Picture a greasy patch with a charged rim. The target here is a polyketide cyclase/dehydrase from Actinomycetota, and the site in question offers loops and a helix rich in leucine, isoleucine and methionine, with several arginines close by. A binder has to cover the apolar surface snugly while giving those arginines and the exposed loop backbone something polar to meet.

Target: MMSRSIRAEITIQAEPQRVWDILTRFEEYPAWNPFIIRAQGVPRTGERLTLTMKPGKRPMTFRPTVLEASENQTLEWLGRLGIPGIFDGQHRFELNPLPGGGTHLIQSEIFSGLLVPLMPKLLDNTQESFRRLNEALAHRVEEN

Our starting point was an antibody Fv with a heavy chain (HC) and a light chain (LC).

Starting design: VH: QVQLVQSGAEVKKPGASVKVSCKASGYNTTNFLAHWVRQAPGQGLEYMGWIPSFVDKTNYAQKFQGRVTMTRDTSISTVYMEVRRLRSDDTAVYYCATGNDGLDVWGQGTLVTVSS VL: DIVMTQSPSSLSASVGDRVTITCRASQNIGDDLHWYQHEPGKAPKLLIYAADNLAGGVTSRFSGSGSGTDFTLTISTLQPEDFATYYCLQGKTYDLTFGGGTKVDIK

Modelled complex:
Amino acid sequence: MMSRSIRAEITIQAEPQRVWDILTRFEEYPAWNPFIIRAQGVPRTGERLTLTMKPGKRPMTFRPTVLEASENQTLEWLGRLGIPGIFDGQHRFELNPLPGGGTHLIQSEIFSGLLVPLMPKLLDNTQESFRRLNEALAHRVEEN
Amino acid sequence: QVQLVQSGAEVKKPGASVKVSCKASGYNTTNFLAHWVRQAPGQGLEYMGWIPSFVDKTNYAQKFQGRVTMTRDTSISTVYMEVRRLRSDDTAVYYCATGNDGLDVWGQGTLVTVSS
Amino acid sequence: DIVMTQSPSSLSASVGDRVTITCRASQNIGDDLHWYQHEPGKAPKLLIYAADNLAGGVTSRFSGSGSGTDFTLTISTLQPEDFATYYCLQGKTYDLTFGGGTKVDIK
Repeated sequence: MMSRSIRAEITIQAEPQRVWDILTRFEEYPAWNPFIIRAQGVPRTGERLTLTMKPGKRPMTFRPTVLEASENQTLEWLGRLGIPGIFDGQHRFELNPLPGGGTHLIQSEIFSGLLVPLMPKLLDNTQESFRRLNEALAHRVEEN
Repeated sequence: QVQLVQSGAEVKKPGASVKVSCKASGYNTTNFLAHWVRQAPGQGLEYMGWIPSFVDKTNYAQKFQGRVTMTRDTSISTVYMEVRRLRSDDTAVYYCATGNDGLDVWGQGTLVTVSS
Repeated sequence: DIVMTQSPSSLSASVGDRVTITCRASQNIGDDLHWYQHEPGKAPKLLIYAADNLAGGVTSRFSGSGSGTDFTLTISTLQPEDFATYYCLQGKTYDLTFGGGTKVDIK
């Protein structure tokens, strides 16, 4: 099975709890998140989310299942297009506390499936979108 | 959320072709996997194949290889299914469907009648 | 292709009856089994996805169970609107396949 992974990191000048609170307040995503422009659902293991993502000019909607929602640590979900193995995405946010304060955020995704080799532009756009999300999240969190 | 609207009923002669359209509308229409299913009179549901709305990659059930072509027009969120060299046993209601957990959204169906 | 064997092919039942329909896959499909209700003249309706999850808007009279190769759809208390044909669909492989259907008729 063909797979590709992408990863973007940022240091945020706030404690993991504050980062987590903003990251899991899905109803506010349209106000700040340039990549996941709408999100609905509950961040709890086994729950289904509805996410509208805009990695390029056209929005795409996914209904992933939450794999992990460990408060202040990890938010991870798995989405698939229709059939397993066609186009699957395992999306992960990791929050790691830094010595002296702050949070090291890692946003990553493993793409796998039949369609992955056919969509190199989408993967490139998603890499950039992860960076933009990370920066927007840091900005939002560091505001009052 | 996604709604699928199909083209209208068609009457065709044996040997002709038919092309059925399926347009996605509603909340989000840019990224779906369309499935085609038919039901001939007195028969069960028969799976025909799938096409993504956003890349050129199709998969056809074995029975339909060689006579069925699925295409797409991403700019209008529409997929198409064409059956060539029609036979009388291709008379059926043809459905498009989509969904990421089973097929939870279905078009209204398109009756194709093949008669001499 | 994965062959889906559905039983019975038809049954007669009365309002209020408990109805059980089975579907057997020719190979292990995990929980990638979906159940549909179909009335002639209407589009099929998803009832149960991934073996045992109730689809949105579907009454809790319907339930699904099973994994691997043997799956069951249960209607706990049959209602007049439940007289229809029921199909299972495996979604494990790229070549999806339906079962042969179970017609539920009024006794």

Numbering simply runs along each chain as shown. Nothing here was measured: the structures were computed, and the binding changes reflect how a structure prediction model rated each variant's interface.

In the starting model, HC Trp50, Phe54 and Val55 covered the target's apolar surface around Ile83, Ile86, Leu115 and Met119. HC Asp101 formed a salt bridge with target Arg48, and LC Asp32 formed one with target Arg80. This design was the first reference.

## Trial 1: HC Gly99Arg

Binding-wise, the HC Gly99Arg variant was predicted to be severely impaired, so the reference stayed. Gly99 sits in CDR-H3, where it made only slight contact with target Gly82. With arginine there, the model could not settle on a reliable arrangement, so there were no new contacts to read. My inference is size: glycine has no side chain, and arginine brings a long, charged one into a close-fitting spot.

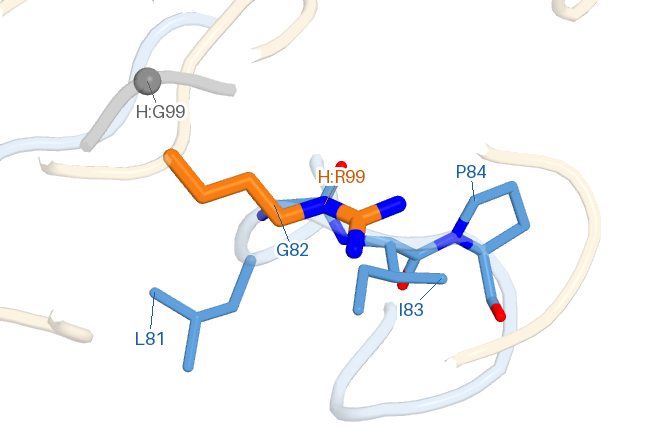
HC Gly99Arg laid onto the earlier design's pose, with the old side chain in gray, the new one in orange, and target residues Leu81, Gly82, Ile83 and Pro84 in blue. Each close-up shows one of several predicted models, with close polar atoms joined by dashes; only those that persist from model to model count as bonds in the text.

## Trial 2: HC Trp50Tyr

For the HC Trp50Tyr variant, the interface with the target was predicted to bind far worse, and the reference was kept. Trp50, in CDR-H2, lay against target Ile83, Ile86 and Leu114. Tyrosine is also aromatic, but smaller and more polar, which may have left that apolar surface poorly covered. Again the model gave no dependable placement, so this remains an inference.

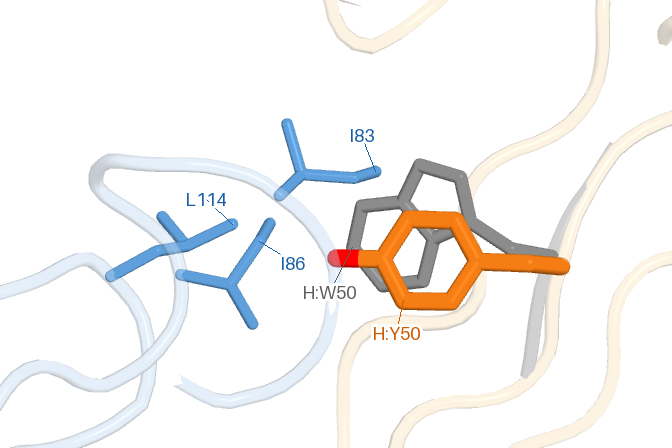
HC Trp50Tyr laid onto the earlier design's pose, with target residues Ile83, Ile86 and Leu114.

## Trial 3: LC Asp32Tyr

Modeling suggested that, upon LC Asp32Tyr, the binder gained affinity for the target, and this variant became the new reference. In CDR-L1, Asp32 had paired its negative charge with target Arg80. Tyr32 gave up that salt bridge, but hydrogen-bonded to Arg80 and rested against both Arg80 and Pro84. The likely benefit was the added contact from a larger, aromatic side chain that could still satisfy the arginine.

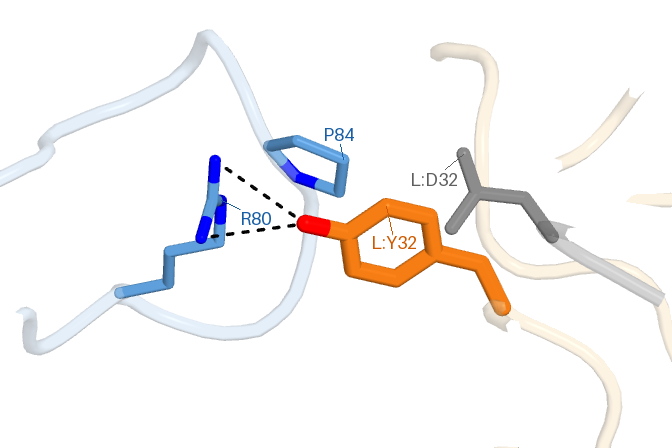
LC Asp32Tyr beside target residues Arg80 and Pro84.

## Trial 4: LC Gly91Val

The LC Gly91Val variant probably bound about as strongly as the reference, by the model's estimate, and was not carried forward. Gly91, in CDR-L3, grazed target Ile83 and Pro84. Val91 did the same and also grazed Gly82, while HC Asn100 picked up contact with target Leu81. The added methyl groups found no substantial new surface, which may be why so little changed.

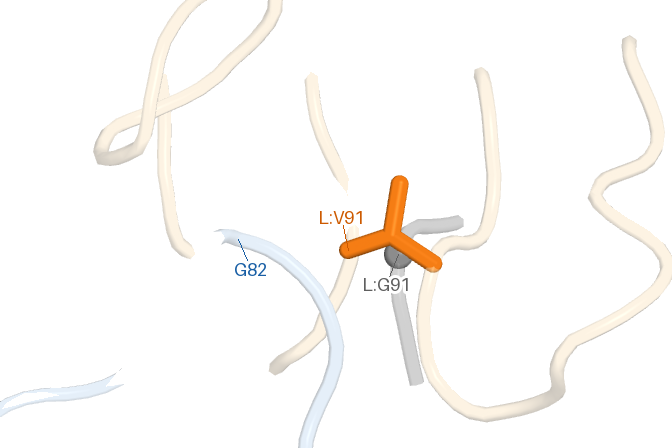
LC Gly91Val near target residue Gly82.

## Trial 5: LC Tyr32Glu

The likely effect of LC Tyr32Glu was that predicted binding got neither stronger nor weaker, so Tyr32 stayed in the reference. Glu32 exchanged tyrosine's hydrogen bond to target Arg80 for a salt bridge, and kept the contact with Pro84. Elsewhere, HC Asn100 touched Leu81 and made a hydrogen bond to Arg80 through its own backbone. Charge seems to have compensated for the lost aromatic ring. Glutamate also reached Pro84, a contact not seen with the original, shorter aspartate.

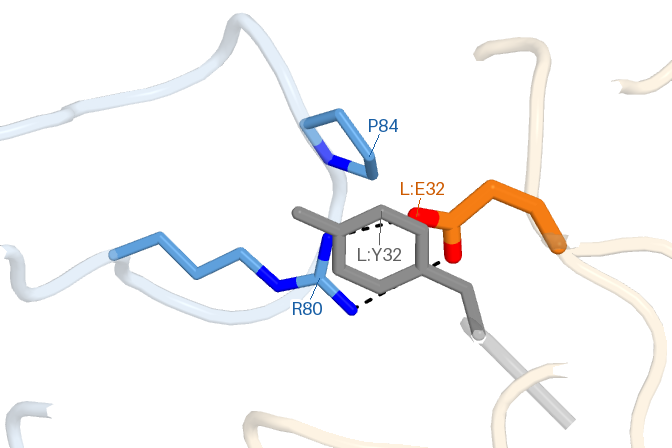
LC Tyr32Glu beside target residues Arg80 and Pro84.

## Trial 6: HC Asn31Phe

Note re HC Asn31Phe: it improved predicted affinity for the target, and it became the new reference. Asn31, in CDR-H1, had been in contact with target Met60. Phe31 kept that contact and added Phe62, Leu81, Phe87 and Met119. The chemistry is easy to read: a polar side chain gave way to an apolar aromatic one amid apolar neighbors, which plausibly explains the gain.

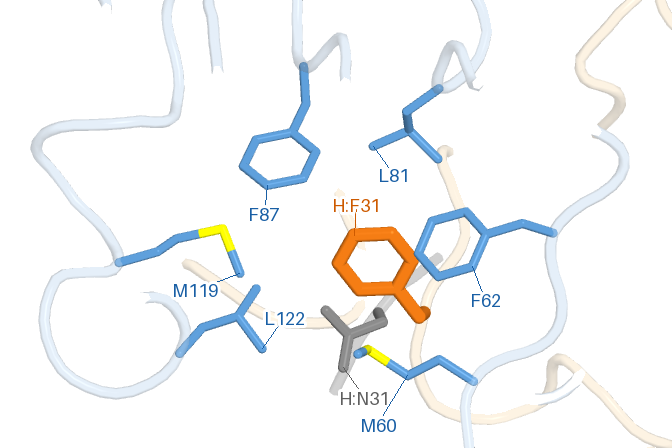
HC Asn31Phe with target residues Met60, Phe62, Leu81, Phe87, Met119 and Leu122.

## Trial 7: LC Tyr94His

Binding-wise, the LC Tyr94His variant was predicted to be essentially unchanged, and the reference stayed. Tyr94, in CDR-L3, hydrogen-bonded to the backbone of target Gly85 and lay against Ile86 and Leu114. His94 retained only the Ile86 contact. Losing those interactions at so little predicted cost suggests that they contributed modestly.

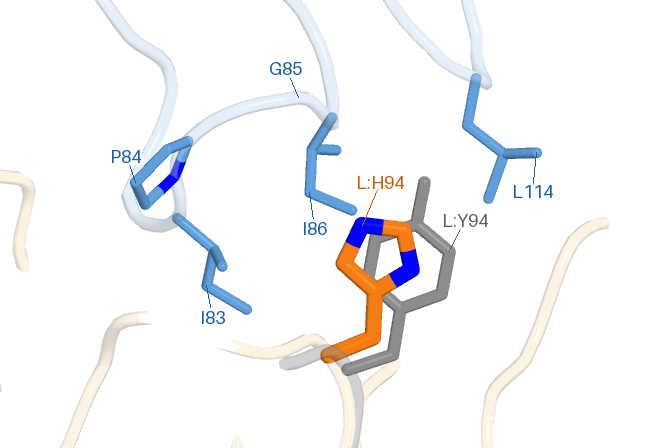
LC Tyr94His with target residues Ile83, Pro84, Gly85, Ile86 and Leu114.

## Trial 8: HC Gly99His

For the HC Gly99His variant, the interface with the target was predicted to bind far worse, so the reference was retained. On paper, His99 gained plenty: contact with target Gly82 and Ile83, plus a hydrogen bond between its backbone and that of Gly82. But the whole binder shifted. HC Phe31 lost Phe87, HC Leu33 lost Ile83, and HC Trp50 traded Ile83 for Leu115. As with arginine, the likely problem was bulk, with local gains paid for by disruption elsewhere.

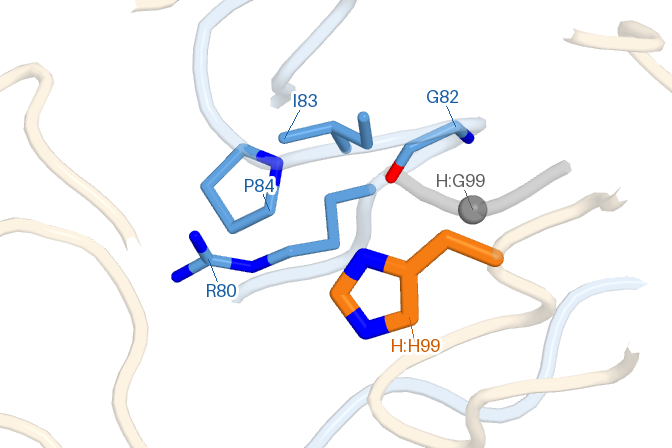
HC Gly99His, with the old binder laid onto the new pose, near target residues Arg80, Gly82, Ile83 and Pro84.

## Trial 9: LC Tyr32Glu, with HC Phe31 in place

Modeling suggested that, upon LC Tyr32Glu, the binder retained its affinity for the target, and the reference did not change. This was the same mutation as before, now tested alongside HC Phe31. In this reference, Tyr32 touched target Pro84 but no longer hydrogen-bonded to Arg80. Glu32 kept Pro84 and formed a salt bridge with Arg80, while the backbone of HC Asn100 also hydrogen-bonded to Arg80. The extra polar contacts brought no clear predicted gain, and the contacts alone don't say why.

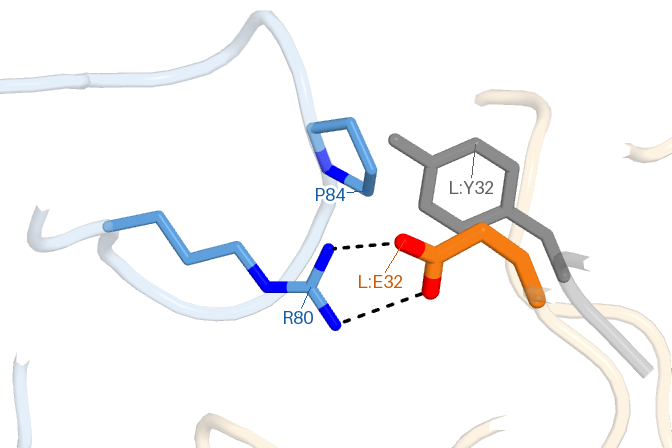
LC Tyr32Glu in the updated reference, beside target residues Arg80 and Pro84.

## Trial 10: HC Trp50Thr, Phe54Asn and Gly99Pro, with LC Tyr32Glu

The variant combining HC Trp50Thr, Phe54Asn and Gly99Pro with LC Tyr32Glu probably bound far less strongly, according to the model, and was set aside. HC Phe54 had covered target Leu81, Leu115 and Met119, and Trp50 had covered Ile83, Ile86 and Leu114. Replacing both with small, polar side chains plausibly stripped away apolar contact. No reliable arrangement emerged, though, and the four changes came together, so the loss can't be divided among them. Tyr32Glu alone had been neutral.

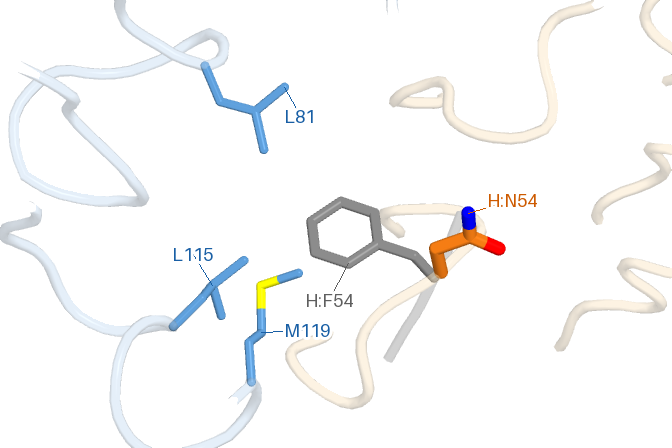
HC Phe54Asn from the combined variant, laid onto the earlier design's pose, with target residues Leu81, Leu115 and Met119.

## Trial 11: HC Trp50His

The likely effect of HC Trp50His was that predicted binding got weaker, so Trp50 stayed. His50 still touched target Ile83 but lost Ile86 and Leu114, and LC Tyr94 also let go of Leu114. New contacts from LC Tyr32 to Arg80 and LC Tyr49 to Arg48 did not make up for this. The smaller, more polar ring probably covered too little apolar surface. Why histidine was predicted to do less damage than tyrosine is not clear from the contacts.

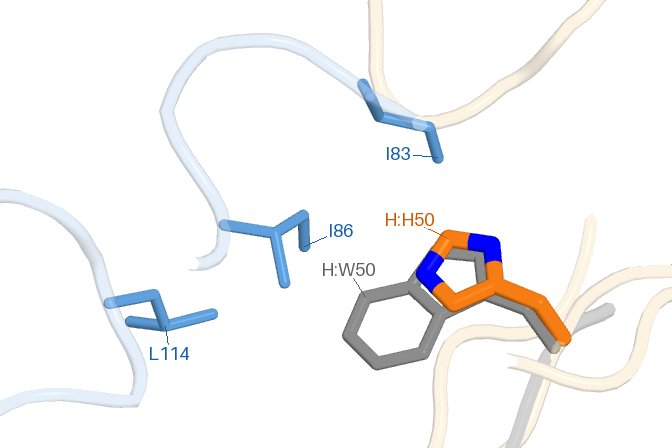
HC Trp50His with target residues Ile83, Ile86 and Leu114.

## Trial 12: HC Lys57Phe

Note re HC Lys57Phe: it improved predicted affinity for the target, and it became the new reference. Lys57, in CDR-H2, had lain along target Leu114, Leu115 and Leu118. Phe57 touched the same three leucines, so the difference was one of character: an apolar ring in place of a charged chain. That better match probably helped, even though HC Trp50 lost its contact with Leu114. HC Asn100 also gained contact with Gly82.

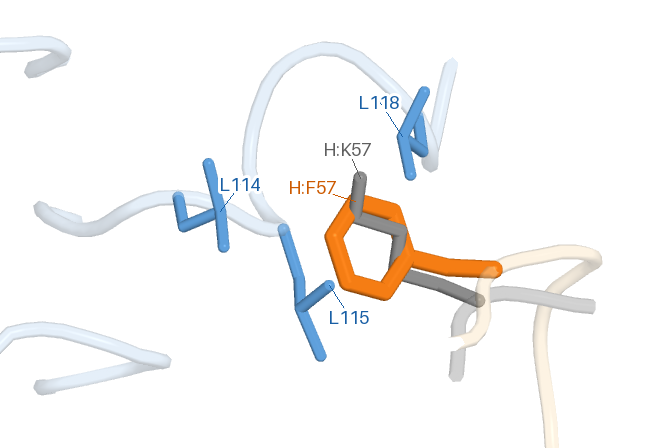
HC Lys57Phe with target residues Leu114, Leu115 and Leu118.

## Trial 13: HC Asn28Asp, Ser53Ile and Asn100Gln, with LC Tyr94Thr

Binding-wise, the variant combining HC Asn28Asp, Ser53Ile and Asn100Gln with LC Tyr94Thr was predicted to be improved, and all four mutations entered the reference. Asp28 kept Asn28's hydrogen bond to the backbone of target Thr61, added one to the Thr61 side chain, and touched Met60. Gln100 swapped a hydrogen bond to the backbone of Gly82 for ones to the backbones of Thr61 and Arg63. Residue 53 had no steady target contact before or after, and Thr94 kept only faint contact with Ile83 and Ile86. The new polar contacts may have helped, but no single mutation can claim the gain.

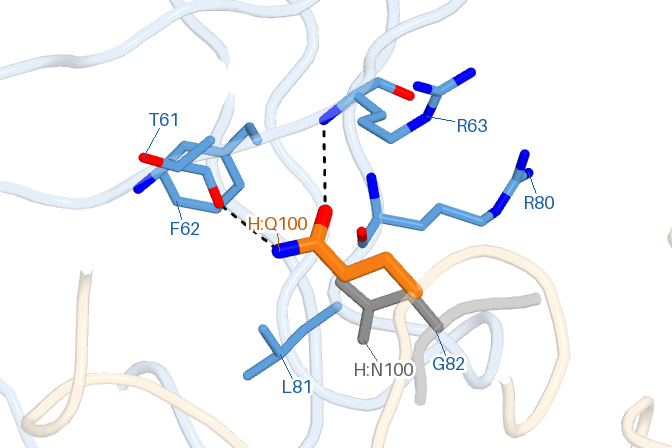
HC Asn100Gln from the combined variant, with target residues Thr61, Phe62, Arg63, Arg80, Leu81 and Gly82.

## Trial 14: HC Phe31Trp

For the HC Phe31Trp variant, the interface with the target was predicted to bind worse, so Phe31 was kept. Trp31 held on to target Met60 and Leu81 and reached Met119 and Leu122, but lost Phe62 and Phe87. Nearby, HC Trp50 exchanged Ile83 for Leu114 and Leu115. Both side chains are aromatic and largely apolar, so the extra size of tryptophan is the likelier culprit.

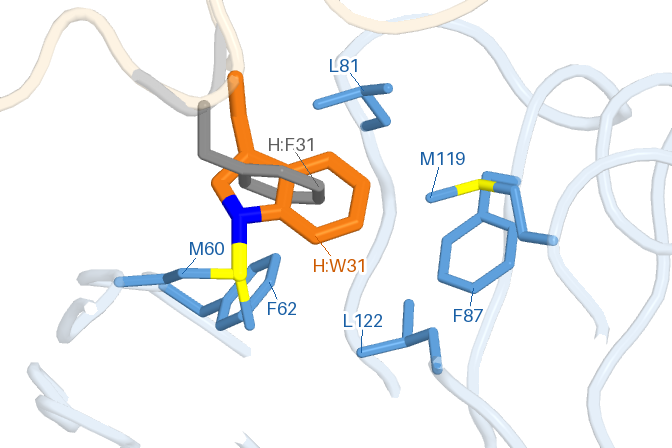
HC Phe31Trp with target residues Met60, Phe62, Leu81, Phe87, Met119 and Leu122.

## Trial 15: HC Phe57Trp

Modeling suggested that, upon HC Phe57Trp, the binder retained its affinity for the target, and the reference kept Phe57. Trp57 met the same leucines: 114, 115 and 118. HC Leu33 gained target Ile86, while HC Asp28 lost its hydrogen bond to the Thr61 side chain. Either large aromatic side chain apparently suits this leucine-lined spot.

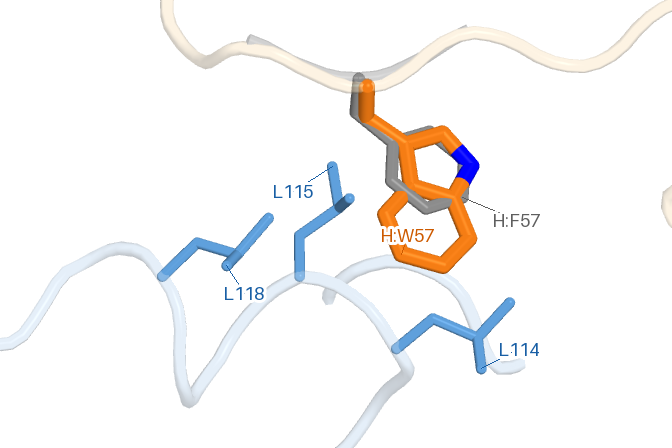
HC Phe57Trp with target residues Leu114, Leu115 and Leu118.

## Trial 16: HC Gly99Thr

The HC Gly99Thr variant probably bound far less strongly, as modelled, and Gly99 remained. Thr99 made fuller contact with target Gly82, yet the binder shifted again. HC Trp50 lost Ile83 while gaining Leu115, HC Val55 lost Leu115, and HC Gln100 lost its hydrogen bond to the backbone of Arg63. Even a modest side chain seems to have been too much here.

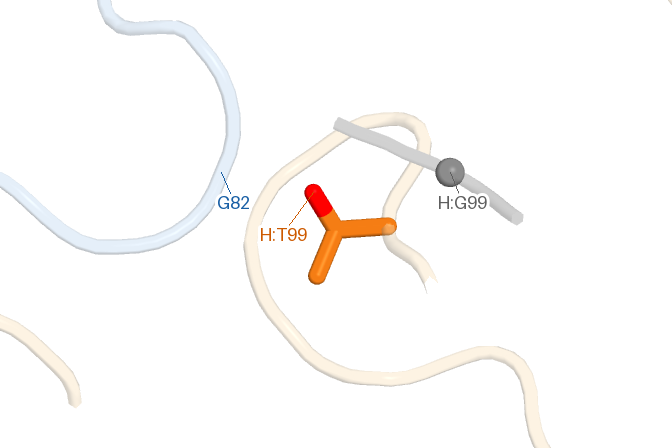
HC Gly99Thr beside target residue Gly82.

## The best design

The overall best was the reference set in Trial 13, predicted to bind far better than the starting design. It carried HC Asn28Asp, Asn31Phe, Ser53Ile, Lys57Phe and Asn100Gln, with LC Asp32Tyr and Tyr94Thr.

Final design: VH: QVQLVQSGAEVKKPGASVKVSCKASGYDTTFFLAHWVRQAPGQGLEYMGWIPIFVDFTNYAQKFQGRVTMTRDTSISTVYMEVRRLRSDDTAVYYCATGQDGLDVWGQGTLVTVSS VL: DIVMTQSPSSLSASVGDRVTITCRASQNIGDYLHWYQHEPGKAPKLLIYAADNLAGGVTSRFSGSGSGTDFTLTISTLQPEDFATYYCLQGKTTDLTFGGGTKVDIK

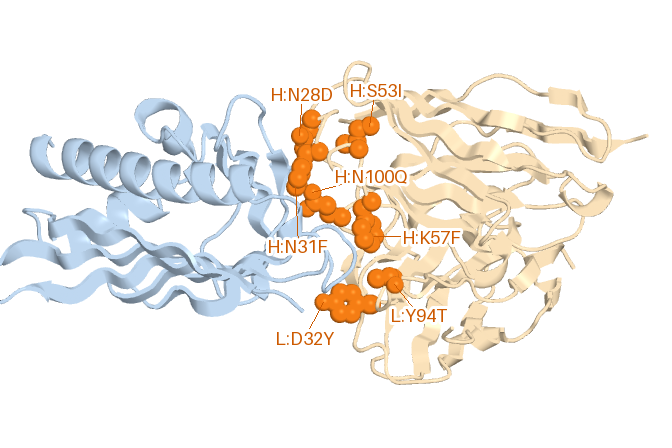
The whole final complex, with the target in pale blue, the binder in pale orange, and the side chains that differ from the start as orange spheres.

## What this target wants from a binder

The predictions favored apolar, well-sized side chains in the heavy chain. Position 50 wanted tryptophan against target Ile83 and Ile86; tyrosine and histidine both fell short. Position 31 favored phenylalanine over asparagine or tryptophan. Position 57 favored phenylalanine or tryptophan over lysine against the leucines. Phe54 also covered apolar surface, but was changed only within a combination, so its own importance is unproven.

HC position 99 called for glycine: arginine, histidine and threonine were all predicted to be highly damaging, even when they added local contacts.

Around the rim, LC position 32 favored tyrosine or glutamate, either of which could engage Arg80 and Pro84. HC Asp101 bridged Arg48 and Arg63 in the final model, a sensible charge match that was never tested by mutation. HC Asp28 and Gln100 offered polar contacts to the Thr61–Arg63 stretch, though their separate value is unknown. LC position 94 looked tolerant of histidine, with threonine seen only in company.

The predictions therefore favor covering the greasy center, answering the arginines at the edge, and avoiding bulk at HC position 99.